# Side-chain replacements in a minibinder against ribosomal protein uL23

The target was the bacterial large ribosomal subunit protein uL23.

Target sequence: MHPYSVIIKPVLSEKSNDVRENEGKYTFVIRRDATKEDVKKAVSKLWDVKVAKVQTLITRGKIKRRGMNFSKPTKTKKAVVTLAEGAKLPLFEEQ

Starting minibinder: SLQRGFDRFFEKVERMSIMEALYALLYYLRMKRRLERLKEEAERDPRLARRHRYYMKLLFIVNFYIGRLMRSFLERGISEEEAERMVAALAQ

The two are predicted to dock like this:
Amino acid sequence: MHPYSVIIKPVLSEKSNDVRENEGKYTFVIRRDATKEDVKKAVSKLWDVKVAKVQTLITRGKIKRRGMNFSKPTKTKKAVVTLAEGAKLPLFEEQ
Amino acid sequence: SLQRGFDRFFEKVERMSIMEALYALLYYLRMKRRLERLKEEAERDPRLARRHRYYMKLLFIVNFYIGRLMRSFLERGISEEEAERMVAALAQ
């Protein structure tokens, strides 16, 4: 899979930022058909970093109201990326 | 928030024409090159460690935006190499 097509968006929360900073783990929403190797290559290409480990999981989204109808829950695939020792992605902190 | 900024940009890219996406790609590639120079300068001086982290944060964001724009070209059947050639033509 083409590296640019793999990662959809980062997952950024205040809780995950603290853990990510101290543990070198970063979470991304990825394409459902992307493999762990696809994610590893994509992260390396986009940010020129070495990746030690990729863990993938699928989560079910919340049901949302749309006027008088309910949306179907979506399945979202996420990857938790652990960088090689000494590598960091910039953290999203306020400055 | 930063997450809202990503969401807004991704929504904007979905509505871009090919030409709008090419101009955006040119803009962010120029910004990336400038930020890379600033990061390297700040990296050499330990007193600028906060500034160095700030430039690295901006580079992360800019690279993600470039990646999203490139994905939009691929979805339209335009290769990475073709998009780069088209951007180079716009820069002249």

All structures and outcomes here are computed predictions about the interface, and none is a laboratory measurement.

## Step 1: K57M, G67A and R71N

Three replacements were made in the binder's third helix. K57 had touched target L91 and F92 and hydrogen-bonded to the E93 backbone, while G67 had grazed target Y4 and L46. R71 had rested against target Y4 and S5 and hydrogen-bonded to the I7 backbone.

Together they were predicted to boost binding, and all were carried forward. M57 touched only F92, A67 settled against Y4 and L46, and N71 stayed beside Y4 and S5, now hydrogen-bonding to S5. Binder R68 took over the bond to I7. A closer fit around Y4 may have contributed, but this step could not apportion credit.

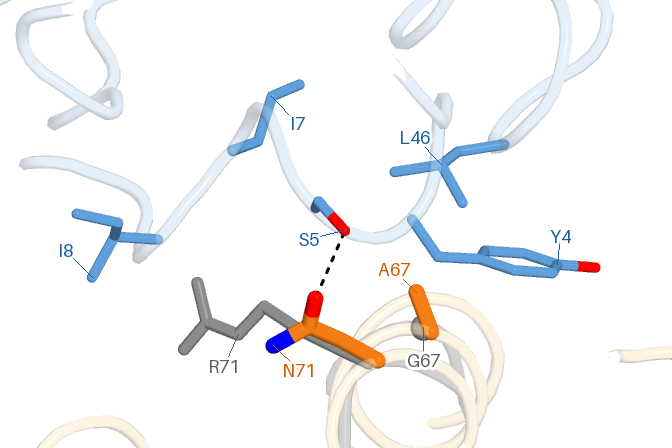
R71N and G67A near target Y4, S5, I7 and L46, with old side chains in gray, new ones in orange and target residues in blue. The close-ups each come from a single predicted structure, whose polar contacts are dashed; the text counts only contacts that most of the models share.

## Step 2: M57K

Binder M57, which lay against target F92, was returned to lysine. The predicted effect was neutral, so methionine stayed. The lysine touched target L91 instead. Either long side chain apparently served, suggesting that the earlier gain came from position 67, position 71 or both.

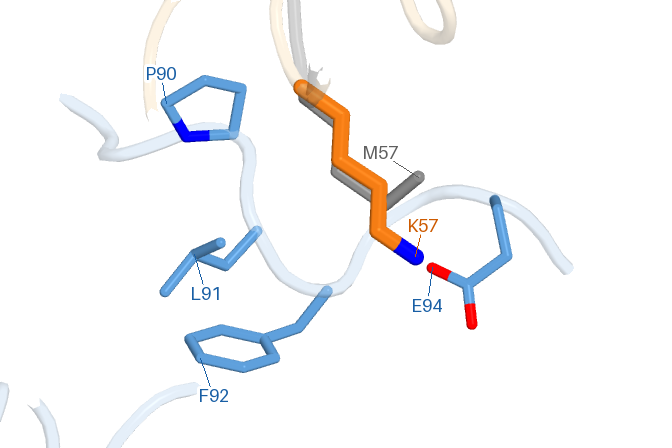
M57K beside target P90, L91 and F92.

## Step 3: Q3N

In the binder's first helix, Q3 had touched target L12 and hydrogen-bonded to the backbone of P10 and L12. Shortening it to asparagine was expected neither to help nor to hurt, and glutamine was retained. N3 only brushed those residues, while binder F60 gained contact with P10. The glutamine's bonds seemed dispensable, or else were compensated.

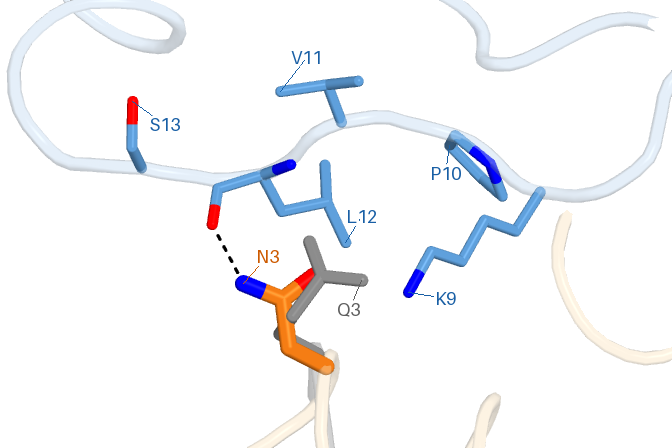
Q3N beside target P10, V11 and L12.

## Step 4: R50W

R50, in the binder's third helix, had made no lasting contact with the target. Tryptophan there was expected to leave affinity about the same and was not adopted. Its large ring found no regular partner either.

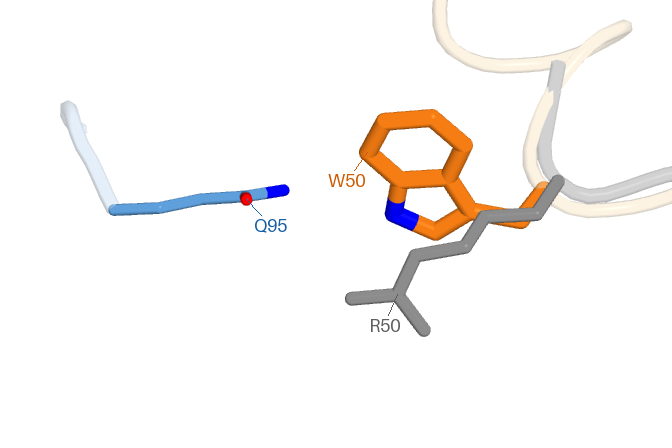
R50W with target Q95.

## Step 5: Q3W, M70K and N71S

Binder Q3 had bonded to the target backbone at P10 and L12, M70 had leaned on target Y4, and N71 had touched Y4 and bonded to S5. Replacing all three was predicted to diminish binding, and the set was dropped.

W3 lay against target P10, L12 and F92 without the backbone bonds. K70 added a hydrogen bond to Y4, but S71 lost hold of S5. Binder F64 gained target F28, while L2 lost L12 and F6 moved from P10 and L12 to K9. The tryptophan may have displaced its neighbors, although no single replacement could be blamed.

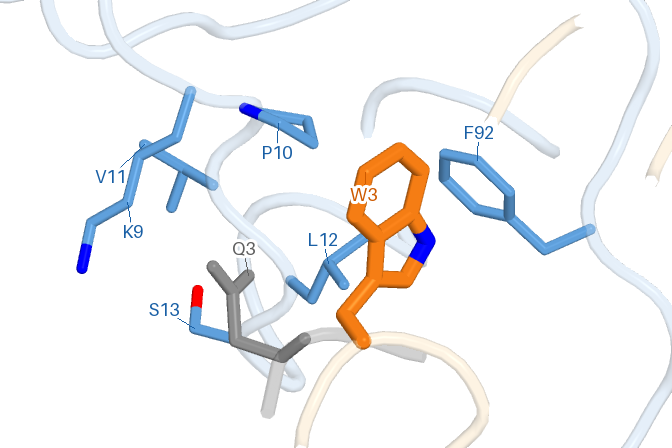
Q3W near target P10, L12 and F92.

## Step 6: A67S

Binder A67, nestled against target Y4 and L46, became serine. The predicted effect was negligible, and alanine remained. Serine kept the same partners, so this spot appeared to accept a small side chain with or without a hydroxyl.

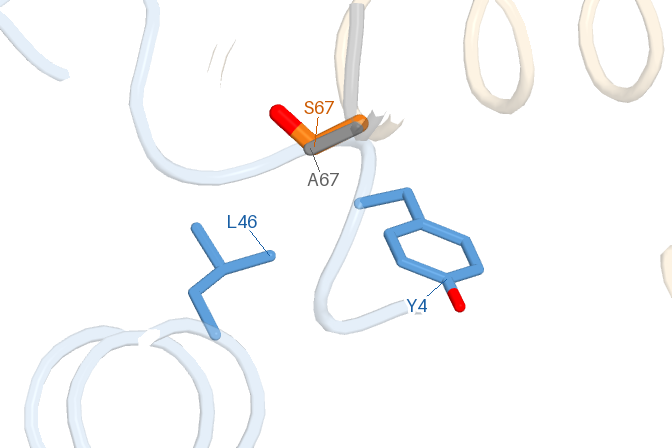
A67S beside target Y4 and L46.

## Step 7: F64M

Binder F64, in the third helix, had covered target I7, I8, K9, P10 and W47. Methionine in its place was expected to reduce affinity and was discarded. The binder could no longer be placed reliably on the target. A flexible chain probably could not supply the broad, rigid face of an aromatic ring.

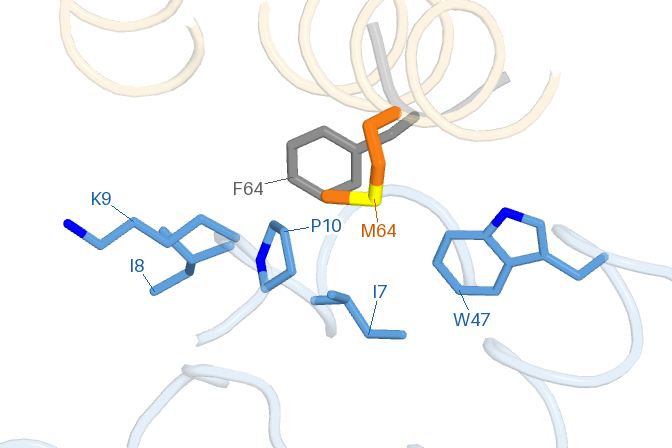
F64M among target I7, I8, K9, P10 and W47.

## Step 8: N63F

Next door, binder N63 had only skimmed target L46 and W47. Changing it to phenylalanine had a strongly negative predicted effect, so asparagine stayed. No dependable binding arrangement emerged. Although the neighbors were hydrophobic, there may have been no room for a ring between the two proteins.

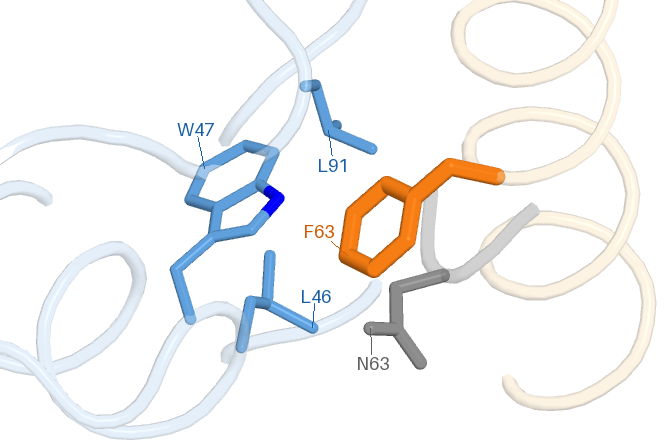
N63F near target L46, W47 and L91.

## Step 9: D7Q, M70L and N71V

Binder D7 had formed a salt bridge with target K9. M70 and N71 had both touched target Y4, with N71 also bonding to S5. The triple replacement was expected to hurt greatly and was set aside.

The modelled placement became too uncertain to assign contacts. Glutamine lacks the charge for the salt bridge, valine lacks a hydrogen-bonding side chain, and leucine is branched where methionine is pliable. Any of these differences could have mattered.

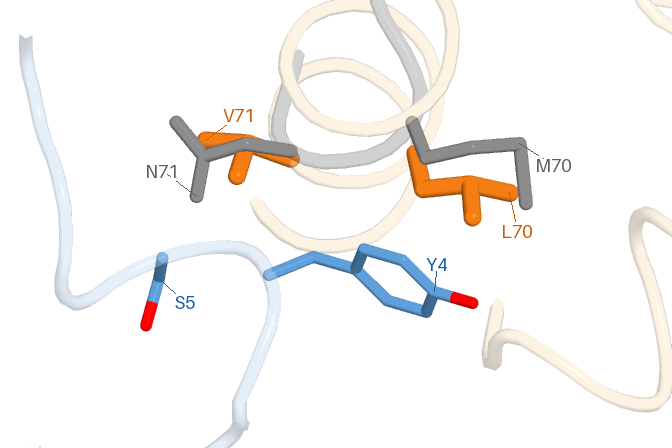
N71V and M70L beside target Y4 and S5.

## Step 10: E80Q

In the binder's fourth helix, E80 had touched and hydrogen-bonded to target Y4. Its neutral counterpart, glutamine, was predicted to diminish binding and was not kept.

Q80 preserved both interactions, though elsewhere binder Q3 lost its packing against target L12 and F60 lost L89. Charge may have been the difference, since E80 formed a salt bridge with target K45 in some models, including that of the starting design.

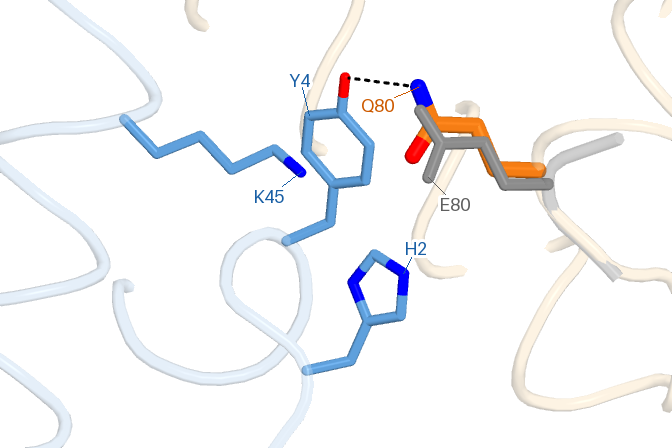
E80Q near target H2, Y4 and K45.

## Step 11: F64Y

Binder F64, whose ring spanned target I7 through P10 and W47, was replaced with tyrosine. This was predicted to boost binding greatly, and the variant became the best design so far.

Y64 lay along target I8, K9 and P10 and hydrogen-bonded to the I8 backbone, giving up contact with I7 and W47. Binder F60 also gained P10. Tyrosine probably succeeded by retaining the ring that methionine lacked while offering a hydroxyl to an available backbone group on the target's strand.

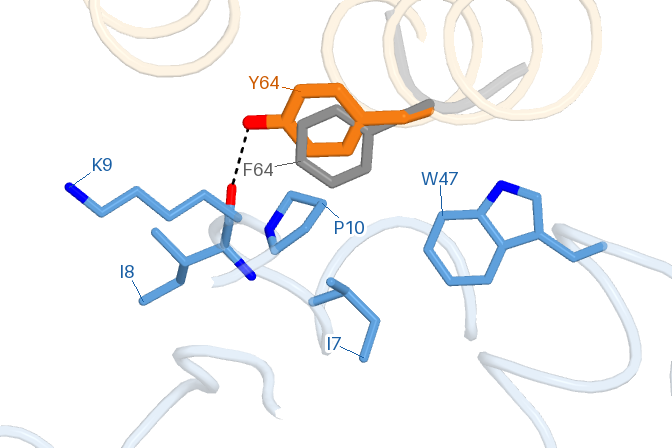
F64Y among target I7, I8, K9, P10 and W47.

## Step 12: S1R

At the binder's amino terminus, S1 had made glancing contact with target E93. Arginine there was expected to hurt, and serine was retained. R1 merely brushed target E94, forming no salt bridge despite the opposite charges. These faint contacts did not explain the loss.

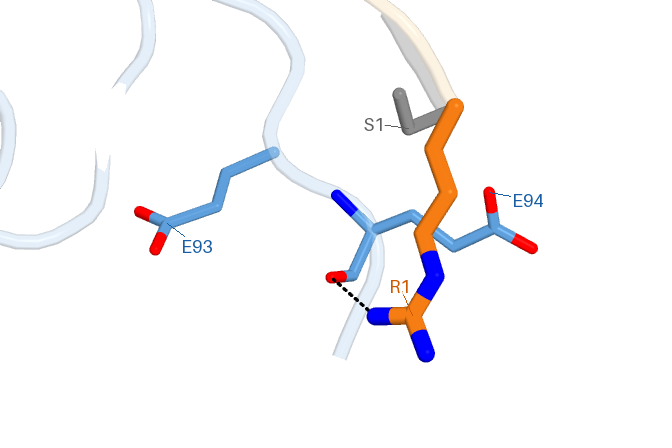
S1R near target E93 and E94.

## Step 13: N71K

Binder N71, which touched target Y4 and S5 and hydrogen-bonded to S5, became lysine. The predicted effect was negative, so asparagine remained. K71 kept both neighbors but not the hydrogen bond, and binder F10 lost target I8. A short amide seemed to suit S5, a reading consistent with the arginine, serine and valine variants, although those comparisons involved other replacements too.

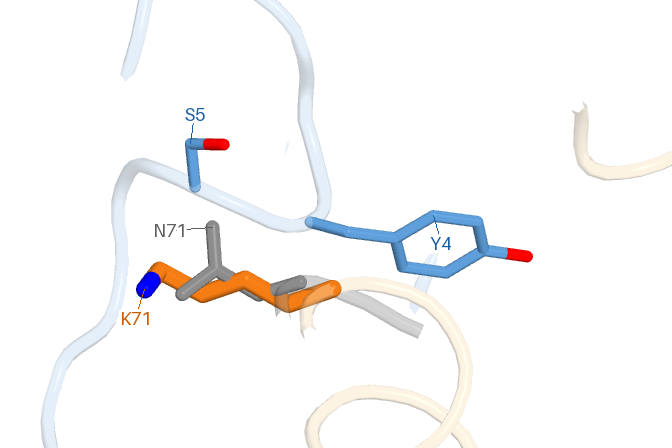
N71K beside target Y4 and S5.

## Step 14: F10I

In the best design so far, F10 of the binder's first helix rested on target I8. Isoleucine at this position was expected to enhance affinity and was carried forward. I10 lay against target K9 instead. The smaller hydrophobic group may have fitted better along the lysine's hydrocarbon stem, which binder Y64 also touched.

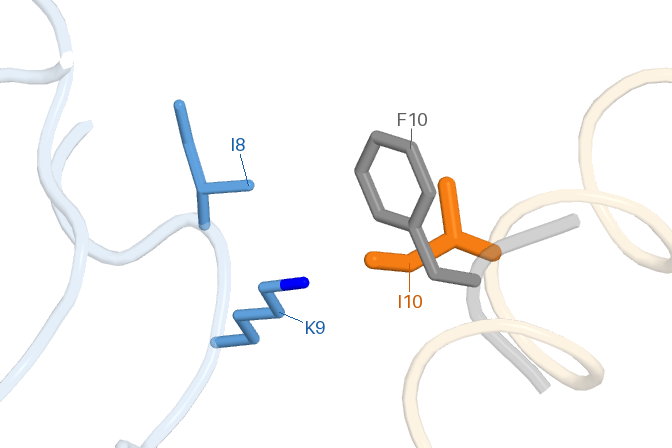
F10I beside target I8 and K9.

## Step 15: Y23K

Y23, in the binder's second helix, had no regular partner on the target. With lysine there, predicted binding was essentially unchanged, and tyrosine stayed. K23 likewise remained clear of the target, which probably explained the indifference.

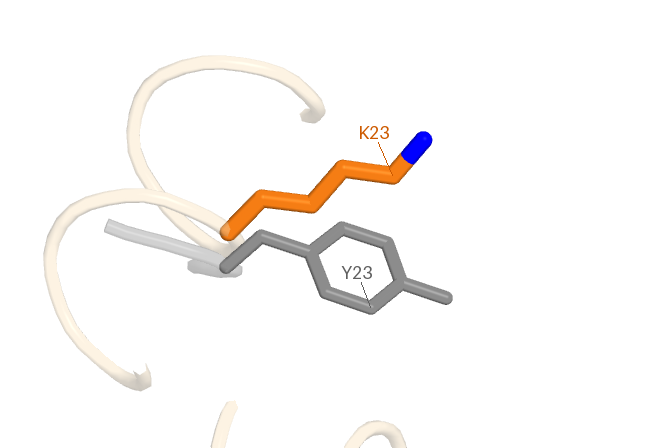
Y23K, with no target residue close enough to draw.

## Step 16: N63F

Phenylalanine was tried again at binder N63, still in light contact with target L46 and W47, now with Y64 and I10 present. It was expected to reduce affinity sharply and was rejected. Once more the complex could not be modelled with confidence, supporting the inference that this position had little room for bulk.

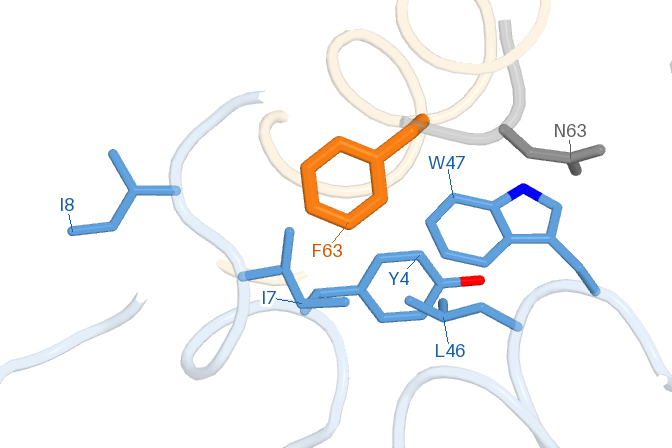
N63F near target Y4, I7, I8, L46 and W47.

## Step 17: A21K, Y23K and P46G

Binder A21 and Y23 lay in the second helix and P46 in a loop, none in sustained contact with the target. Their joint replacement was expected to make little difference and was not adopted. The new residues also stayed out of the interface, so the added charges apparently had no partners there.

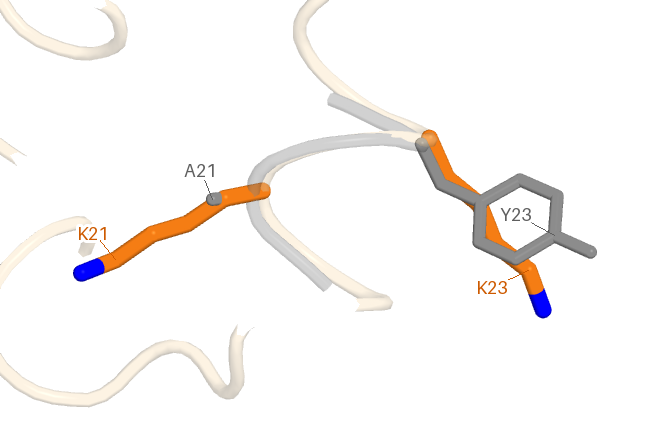
A21K and Y23K, with no target residue close enough to draw.

## The final design and the target's preferences

The best design overall came from step 14 and carried F10I, K57M, F64Y, G67A and R71N. It was predicted to bind far better than the starting design, with a confidently modelled interface.

Final minibinder: SLQRGFDRFIEKVERMSIMEALYALLYYLRMKRRLERLKEEAERDPRLARRHRYYMMLLFIVNYYIARLMNSFLERGISEEEAERMVAALAQ

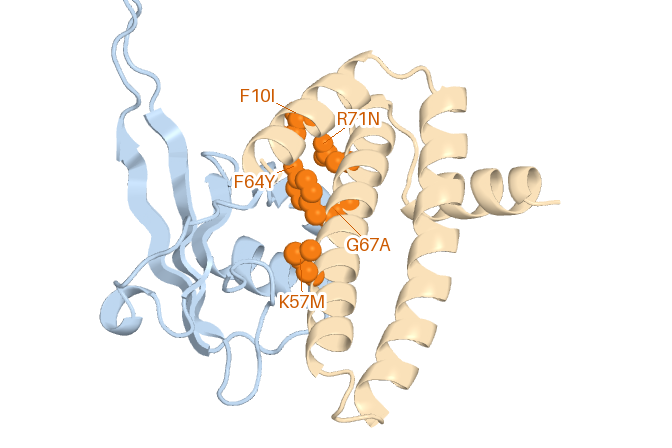
The whole final complex, with the target in pale blue, the binder in pale orange and side chains that differ from the start as orange spheres.

The predictions favored a binder that covered the target's I7 to L12 stretch with both hydrophobic groups and backbone hydrogen bonds. The clearest preference was for tyrosine at binder position 64, bonded to target I8, with isoleucine at position 10 against K9. Binder D7 paired with K9, R68 bonded to the I7 backbone, and L2 and F6 covered L12. Binder F60 bridged target P10, W47, L89 and L91, with M56 against P90. The nonpolar contacts of L2, F6, M56 and F60 were not tested by replacement.

Around target Y4, the predictions favored a small residue at binder position 67, asparagine at 71 to bond with S5, and glutamate at 80 to reach H2, Y4 and K45. Binder M70 and L74 supplied nonpolar contact with target Y4 and H2, respectively.

They argued against phenylalanine at binder position 63, methionine at 64, lysine at 71, glutamine at 80 and arginine at 1. Positions 3 and 57 tolerated the single replacements tried, and changes away from the interface brought no predicted gain.